# A nanobody against CopZ

The target was the copper resistance protein CopZ from Streptococcus.

Target sequence: MQQEIQLAGLSCQNCAHHVEVAFSKLPKVAQVTVNLEDSVAHVDTKEAYSQDQYQEALGPLPYKVVGLAGGK

Starting nanobody, numbered sequentially along the chain: QVQLQESGGGLVQAGGSLRLSCAASGRTDSIQNVGWFRQAPGKEREFVATVFSNNDEVVYADFVKGRFTLSRDNAKNMVYLQMNSLKPEDTAVYYCGANVRFRGFDKAEKYSYWGQGTQVTVSS

Every structure and every verdict on binding here came from prediction, and none from measurement.

## CDR2 and the CDR3 backbone

The first mutant combined E57K and R103Y in the nanobody, and was predicted to destabilize the complex severely. Binder E57 had formed a salt bridge with the target's K64 and rested against its V66, while R103 had hydrogen-bonded through its backbone to the target's Q6. The mutant had no reliable modelled pose. Placing lysine opposite lysine may have caused repulsion, but neither edit was tested alone, and the starting design remained the baseline.

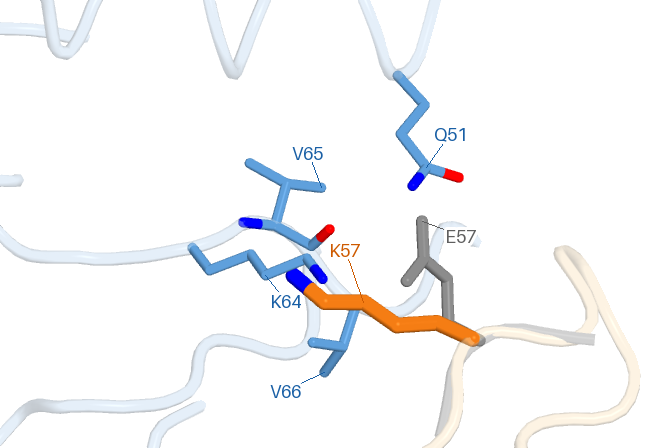
E57K overlaid on the earlier pose near target Q51, K64, V65 and V66, with the old side chain gray, the new one orange and target residues blue. Only one of the repeated predictions is pictured each time, with dashes for its possible hydrogen bonds; the text goes by what most predictions agree on, which may be fewer bonds.

G104H, in CDR3, was expected to hurt badly. The glycine had made a backbone hydrogen bond to the target's D38, and with histidine the model found no convincing placement. The ring may have been too bulky where the loop approached the target.

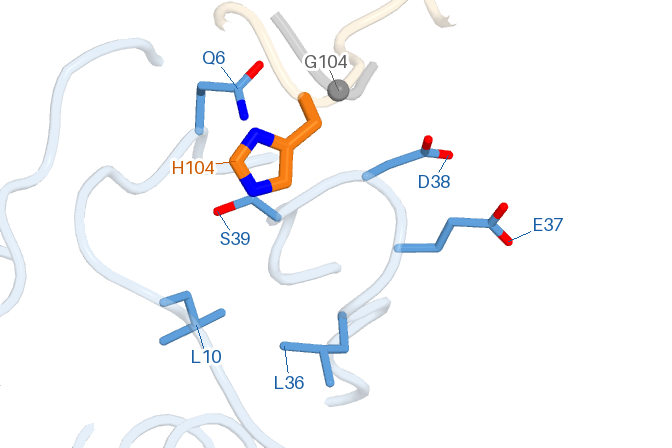
G104H with target Q6, L10, L36, E37, D38 and S39.

At the same position, G104E was also predicted to be strongly destabilizing. Again the bond to the target's D38 gave way to an uncertain pose. Size may have been the shared problem, with glutamate also bringing negative charge toward the target's acidic E37 and D38.

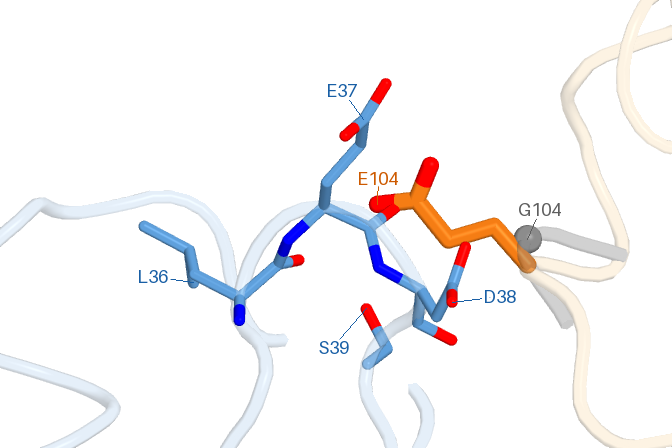
G104E overlaid on the earlier pose, with target L36, E37, D38 and S39.

Together, N54S and G104A were predicted to stabilize the complex. Binder N54 had only grazed the target's G67 and L68, whereas serine hydrogen-bonded to the target's Q51 and V66 backbone. Binder N55 gave up those same partners and bonded to the backbone of target V65. Elsewhere, binder F52 lost touch with target Q6, and binder F102 reached target V40.

Alanine at 104 kept the backbone bond to the target's D38, suggesting that a methyl group fitted where larger side chains had not. Neither edit could claim the gain alone, and both entered the baseline.

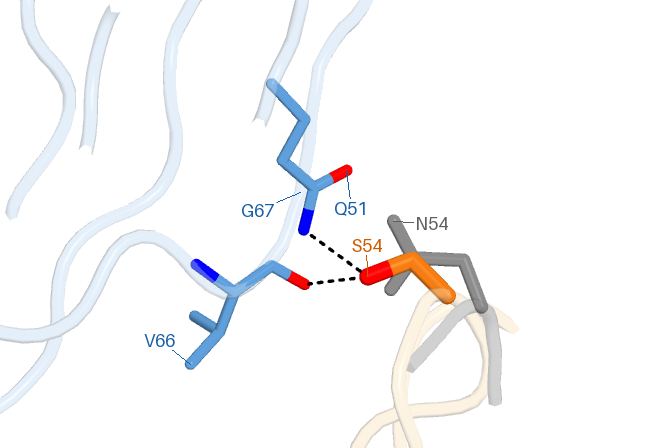
N54S with the old binder overlaid on the new pose, beside target Q51, V66 and G67.

## Around the target's A8 and K64

A large loss of stability was predicted for F105H. The binder's phenylalanine had lain against the target's A8, and the histidine mutant could not be placed with confidence. A smaller, more polar ring was probably a poor partner for alanine's methyl group.

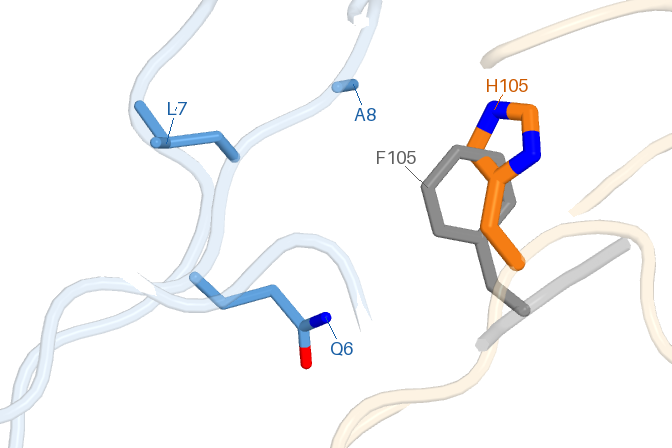
F105H overlaid on the earlier pose, with target Q6, L7 and A8.

E57Y was expected to help. In this baseline the binder's glutamate touched the target's V66, without the starting design's salt bridge. Tyrosine spread across the target's A8, K64 and V66. An aromatic face can cover both small nonpolar side chains and the hydrocarbon stem of a lysine, which plausibly explained the gain. Y57 was carried forward.

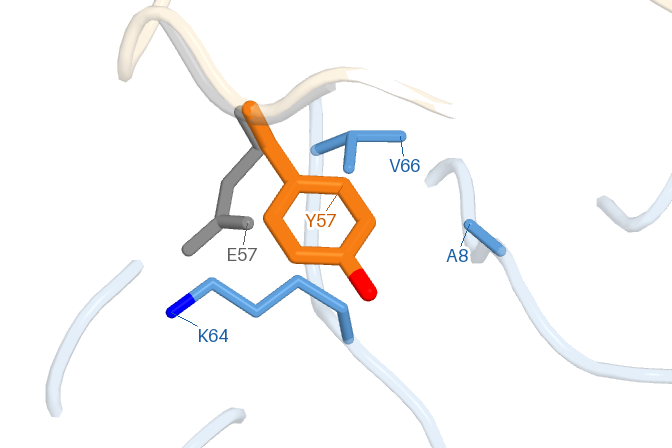
E57Y with target A8, K64 and V66.

The next mutant paired N33Y with the reversal Y57E, and was predicted to destabilize the complex greatly. Binder N33, in CDR1, had made no consistent contact, and tyrosine there only brushed the target's Q6. Glutamate at 57 formed a salt bridge with the target's K64 and still met V66, but no longer reached A8.

The binder's S54 also lost its hydrogen bonds, and its N55 switched from the target's V65 backbone to Q51. Giving up Y57 probably contributed, though the share due to N33Y was unknown. The restored salt bridge did not rescue this mutant.

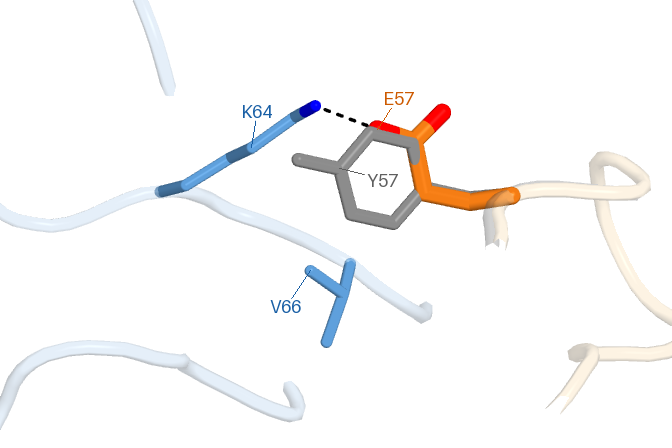
Y57E with the old binder overlaid on the new pose, beside target K64 and V66.

## The target's strands and Q51

F102V was expected to hurt. The binder's phenylalanine had covered the target's E4, I5, Q6, V40, G67, L68 and A69, while valine reached only Q6 and V40. Binder A104 also lost its backbone bond to target D38, and binder K110 lost its salt bridges to target E37 and D38. The short, branched side chain apparently could not span the strands, and the rest of CDR3 may have shifted in response.

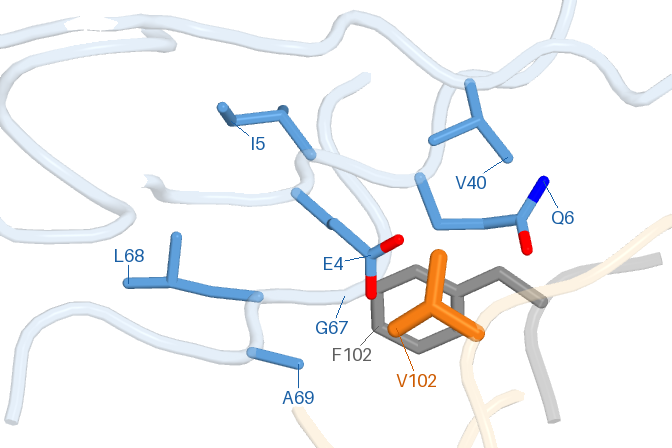
F102V with target E4, I5, Q6, V40, G67, L68 and A69.

The prediction for S54L was a more stable complex. Serine's hydrogen bonds to the target's Q51 and V66 backbone gave way to leucine nestling against Q51, V66 and G67. Meanwhile, binder N55 regained its bond to the target's Q51. The gain suggested a useful division of labor, with 54 burying surface and 55 supplying polar bonds. L54 joined the baseline.

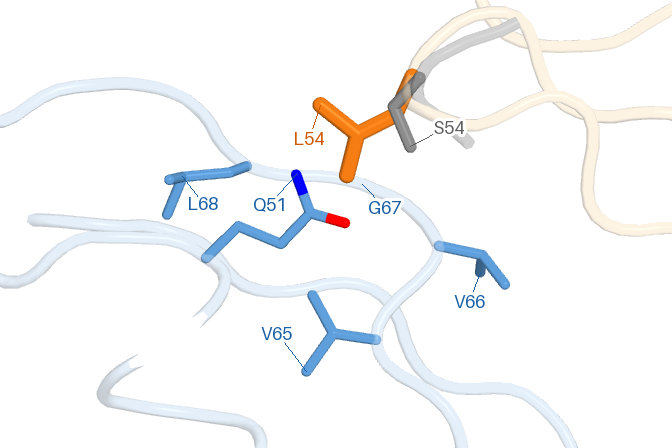
S54L with target Q51, V65, V66, G67 and L68.

Combining L54F with V59E was expected to hurt severely. Phenylalanine kept leucine's contacts and extended to the target's L68, but binder N55 lost its bond to target Q51. Binder position 59 only skimmed the target's A8, whether valine or glutamate. These contacts did not readily explain so large a drop. The ring may have crowded its neighbor, or the new charge may have been unfavorable.

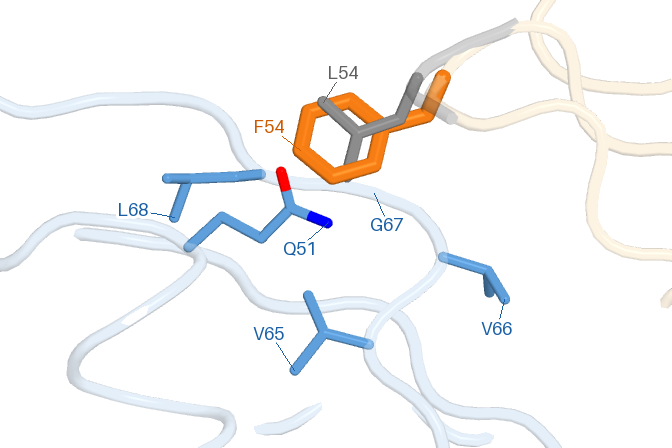
L54F with target Q51, V65, V66, G67 and L68.

L54A with R103T was predicted to destabilize the complex. Alanine hardly reached the target's Q51, V66 and G67, which leucine had covered. Threonine preserved arginine's backbone bond to the target's Q6 and added a hydrogen bond to D38. Binder F102 picked up target I5, but binder N55 lost its bond to target Q51, and binder K110 no longer lay against target E37. Reduced packing at 54 was a plausible cause, although the edits were not separated.

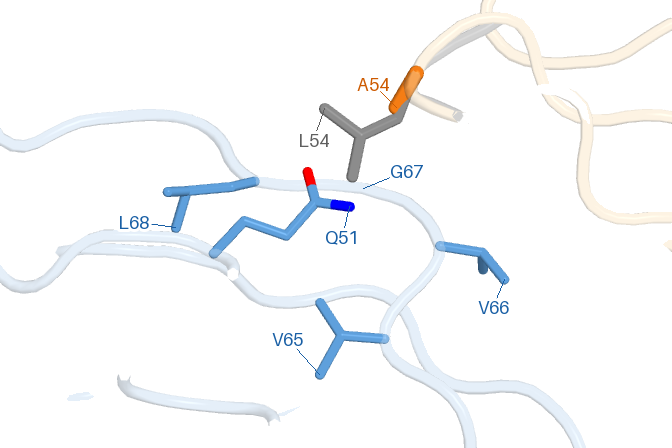
L54A with target Q51, V65, V66, G67 and L68.

On its own, N55A was expected to do major harm. The binder's asparagine had hydrogen-bonded to the target's Q51 and V65 backbone, while alanine made only glancing contact there and with K64 and V66. A methyl group cannot replace an amide's bonds, so this position appeared to need its polar side chain.

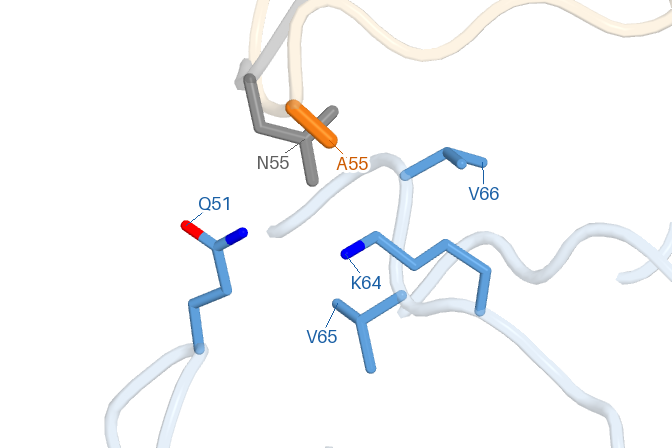
N55A with target Q51, K64, V65 and V66.

F102M was predicted to leave stability about unchanged, and the baseline kept phenylalanine. Methionine missed the target's V40 but still covered its E4, Q6, G67, L68 and A69. Set beside valine, this suggested that nonpolar reach mattered more here than an aromatic ring.

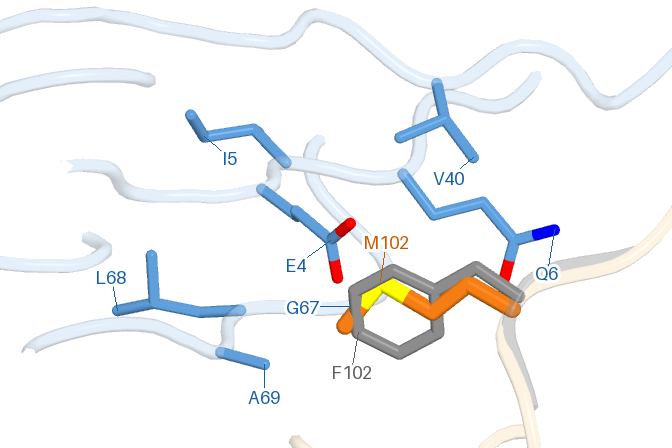
F102M with target E4, I5, Q6, V40, G67, L68 and A69.

## Around the target's Q6 and V66

For F52I, the prediction was strong destabilization. The binder's phenylalanine had rested on the target's V66, and isoleucine left no dependable pose. Both residues are hydrophobic, so shape may have mattered. The flat ring might also have supported the binder's own loops, which the target contacts could not reveal.

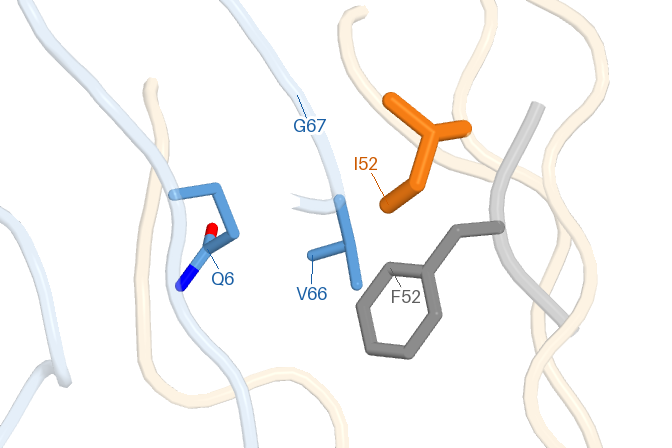
F52I with target Q6, V66 and G67.

Q32K, in CDR1, was expected to make little difference. The binder's glutamine had hydrogen-bonded to the target's Q6 and V66 backbone, whereas lysine found no lasting partner. Those bonds apparently added little overall, perhaps because water could satisfy the same groups. Q32 stayed in the baseline.

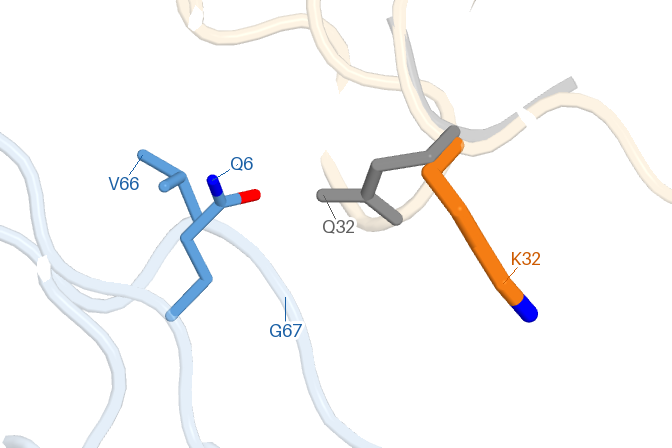
Q32K with target Q6, V66 and G67.

Back in CDR3, F102N was predicted to destabilize the complex. Asparagine hydrogen-bonded to the target's E4 and touched its Q6, but abandoned phenylalanine's contacts with V40, G67, L68 and A69. As with valine, the side chain seemed too short, and the new polar bond did not compensate.

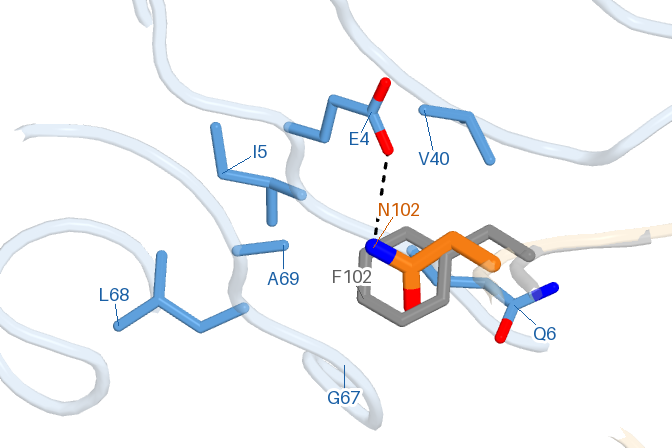
F102N with target E4, I5, Q6, V40, G67, L68 and A69.

Y57W was expected neither to help nor to hurt appreciably. In this baseline the binder's tyrosine lay across the target's K64 and V66, and tryptophan did the same. The larger ring system found no additional partner, and tyrosine was retained.

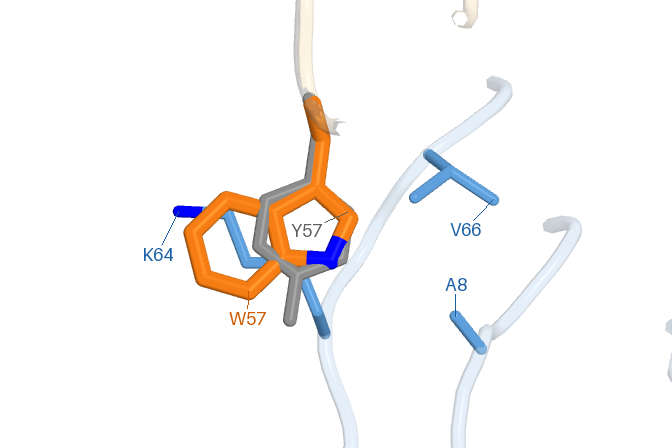
Y57W with target A8, K64 and V66.

## The whole interface

The best design was the baseline established by S54L. It differed from the start by N54L, E57Y and G104A, and was predicted to form a much more stable complex.

Final nanobody: QVQLQESGGGLVQAGGSLRLSCAASGRTDSIQNVGWFRQAPGKEREFVATVFSLNDYVVYADFVKGRFTLSRDNAKNMVYLQMNSLKPEDTAVYYCGANVRFRAFDKAEKYSYWGQGTQVTVSS

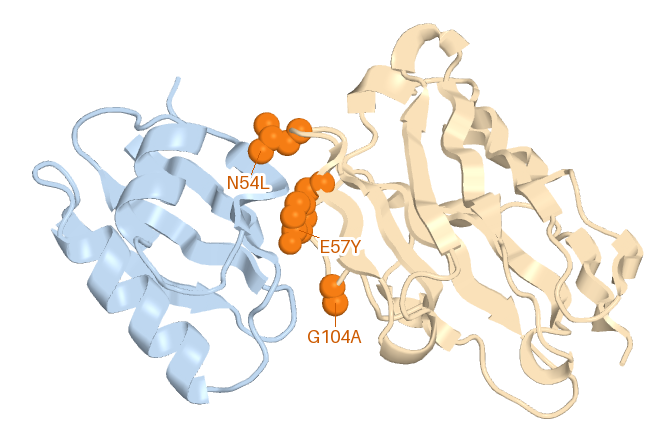
The final complex, with the target pale blue, the binder pale orange and the side chains that differ from the start as orange spheres.

The predictions favored a binder that surrounded the target's V66 with well-fitted side chains from CDR2. That meant phenylalanine at binder position 52, leucine at 54, and tyrosine or tryptophan at 57, lying across the target's K64. Among them, asparagine at 55 supplied hydrogen bonds to the target's Q51 and V65 backbone. The bonds from binder Q32 appeared dispensable.

In CDR3, they favored a long nonpolar side chain at 102, phenylalanine or methionine, spanning the target's strands from E4 and Q6 to G67, L68 and A69. Position 104 suited a small residue, alanine or glycine, with its backbone bonded to the target's D38, and 105 suited phenylalanine against the target's A8. Binder R103 bonded through its backbone to target Q6, and binder K110 formed a salt bridge with target E37, though neither was edited alone.

The predictions argued against histidine or glutamate at binder position 104, short side chains at 102, isoleucine at 52, histidine at 105 and removal of the amide at 55. Lysine at 57 and phenylalanine or alanine at 54 were also suspect, but appeared only alongside other edits. At 54, 57 and 102, the predictions favored covering the target's surface over offering it a polar bond.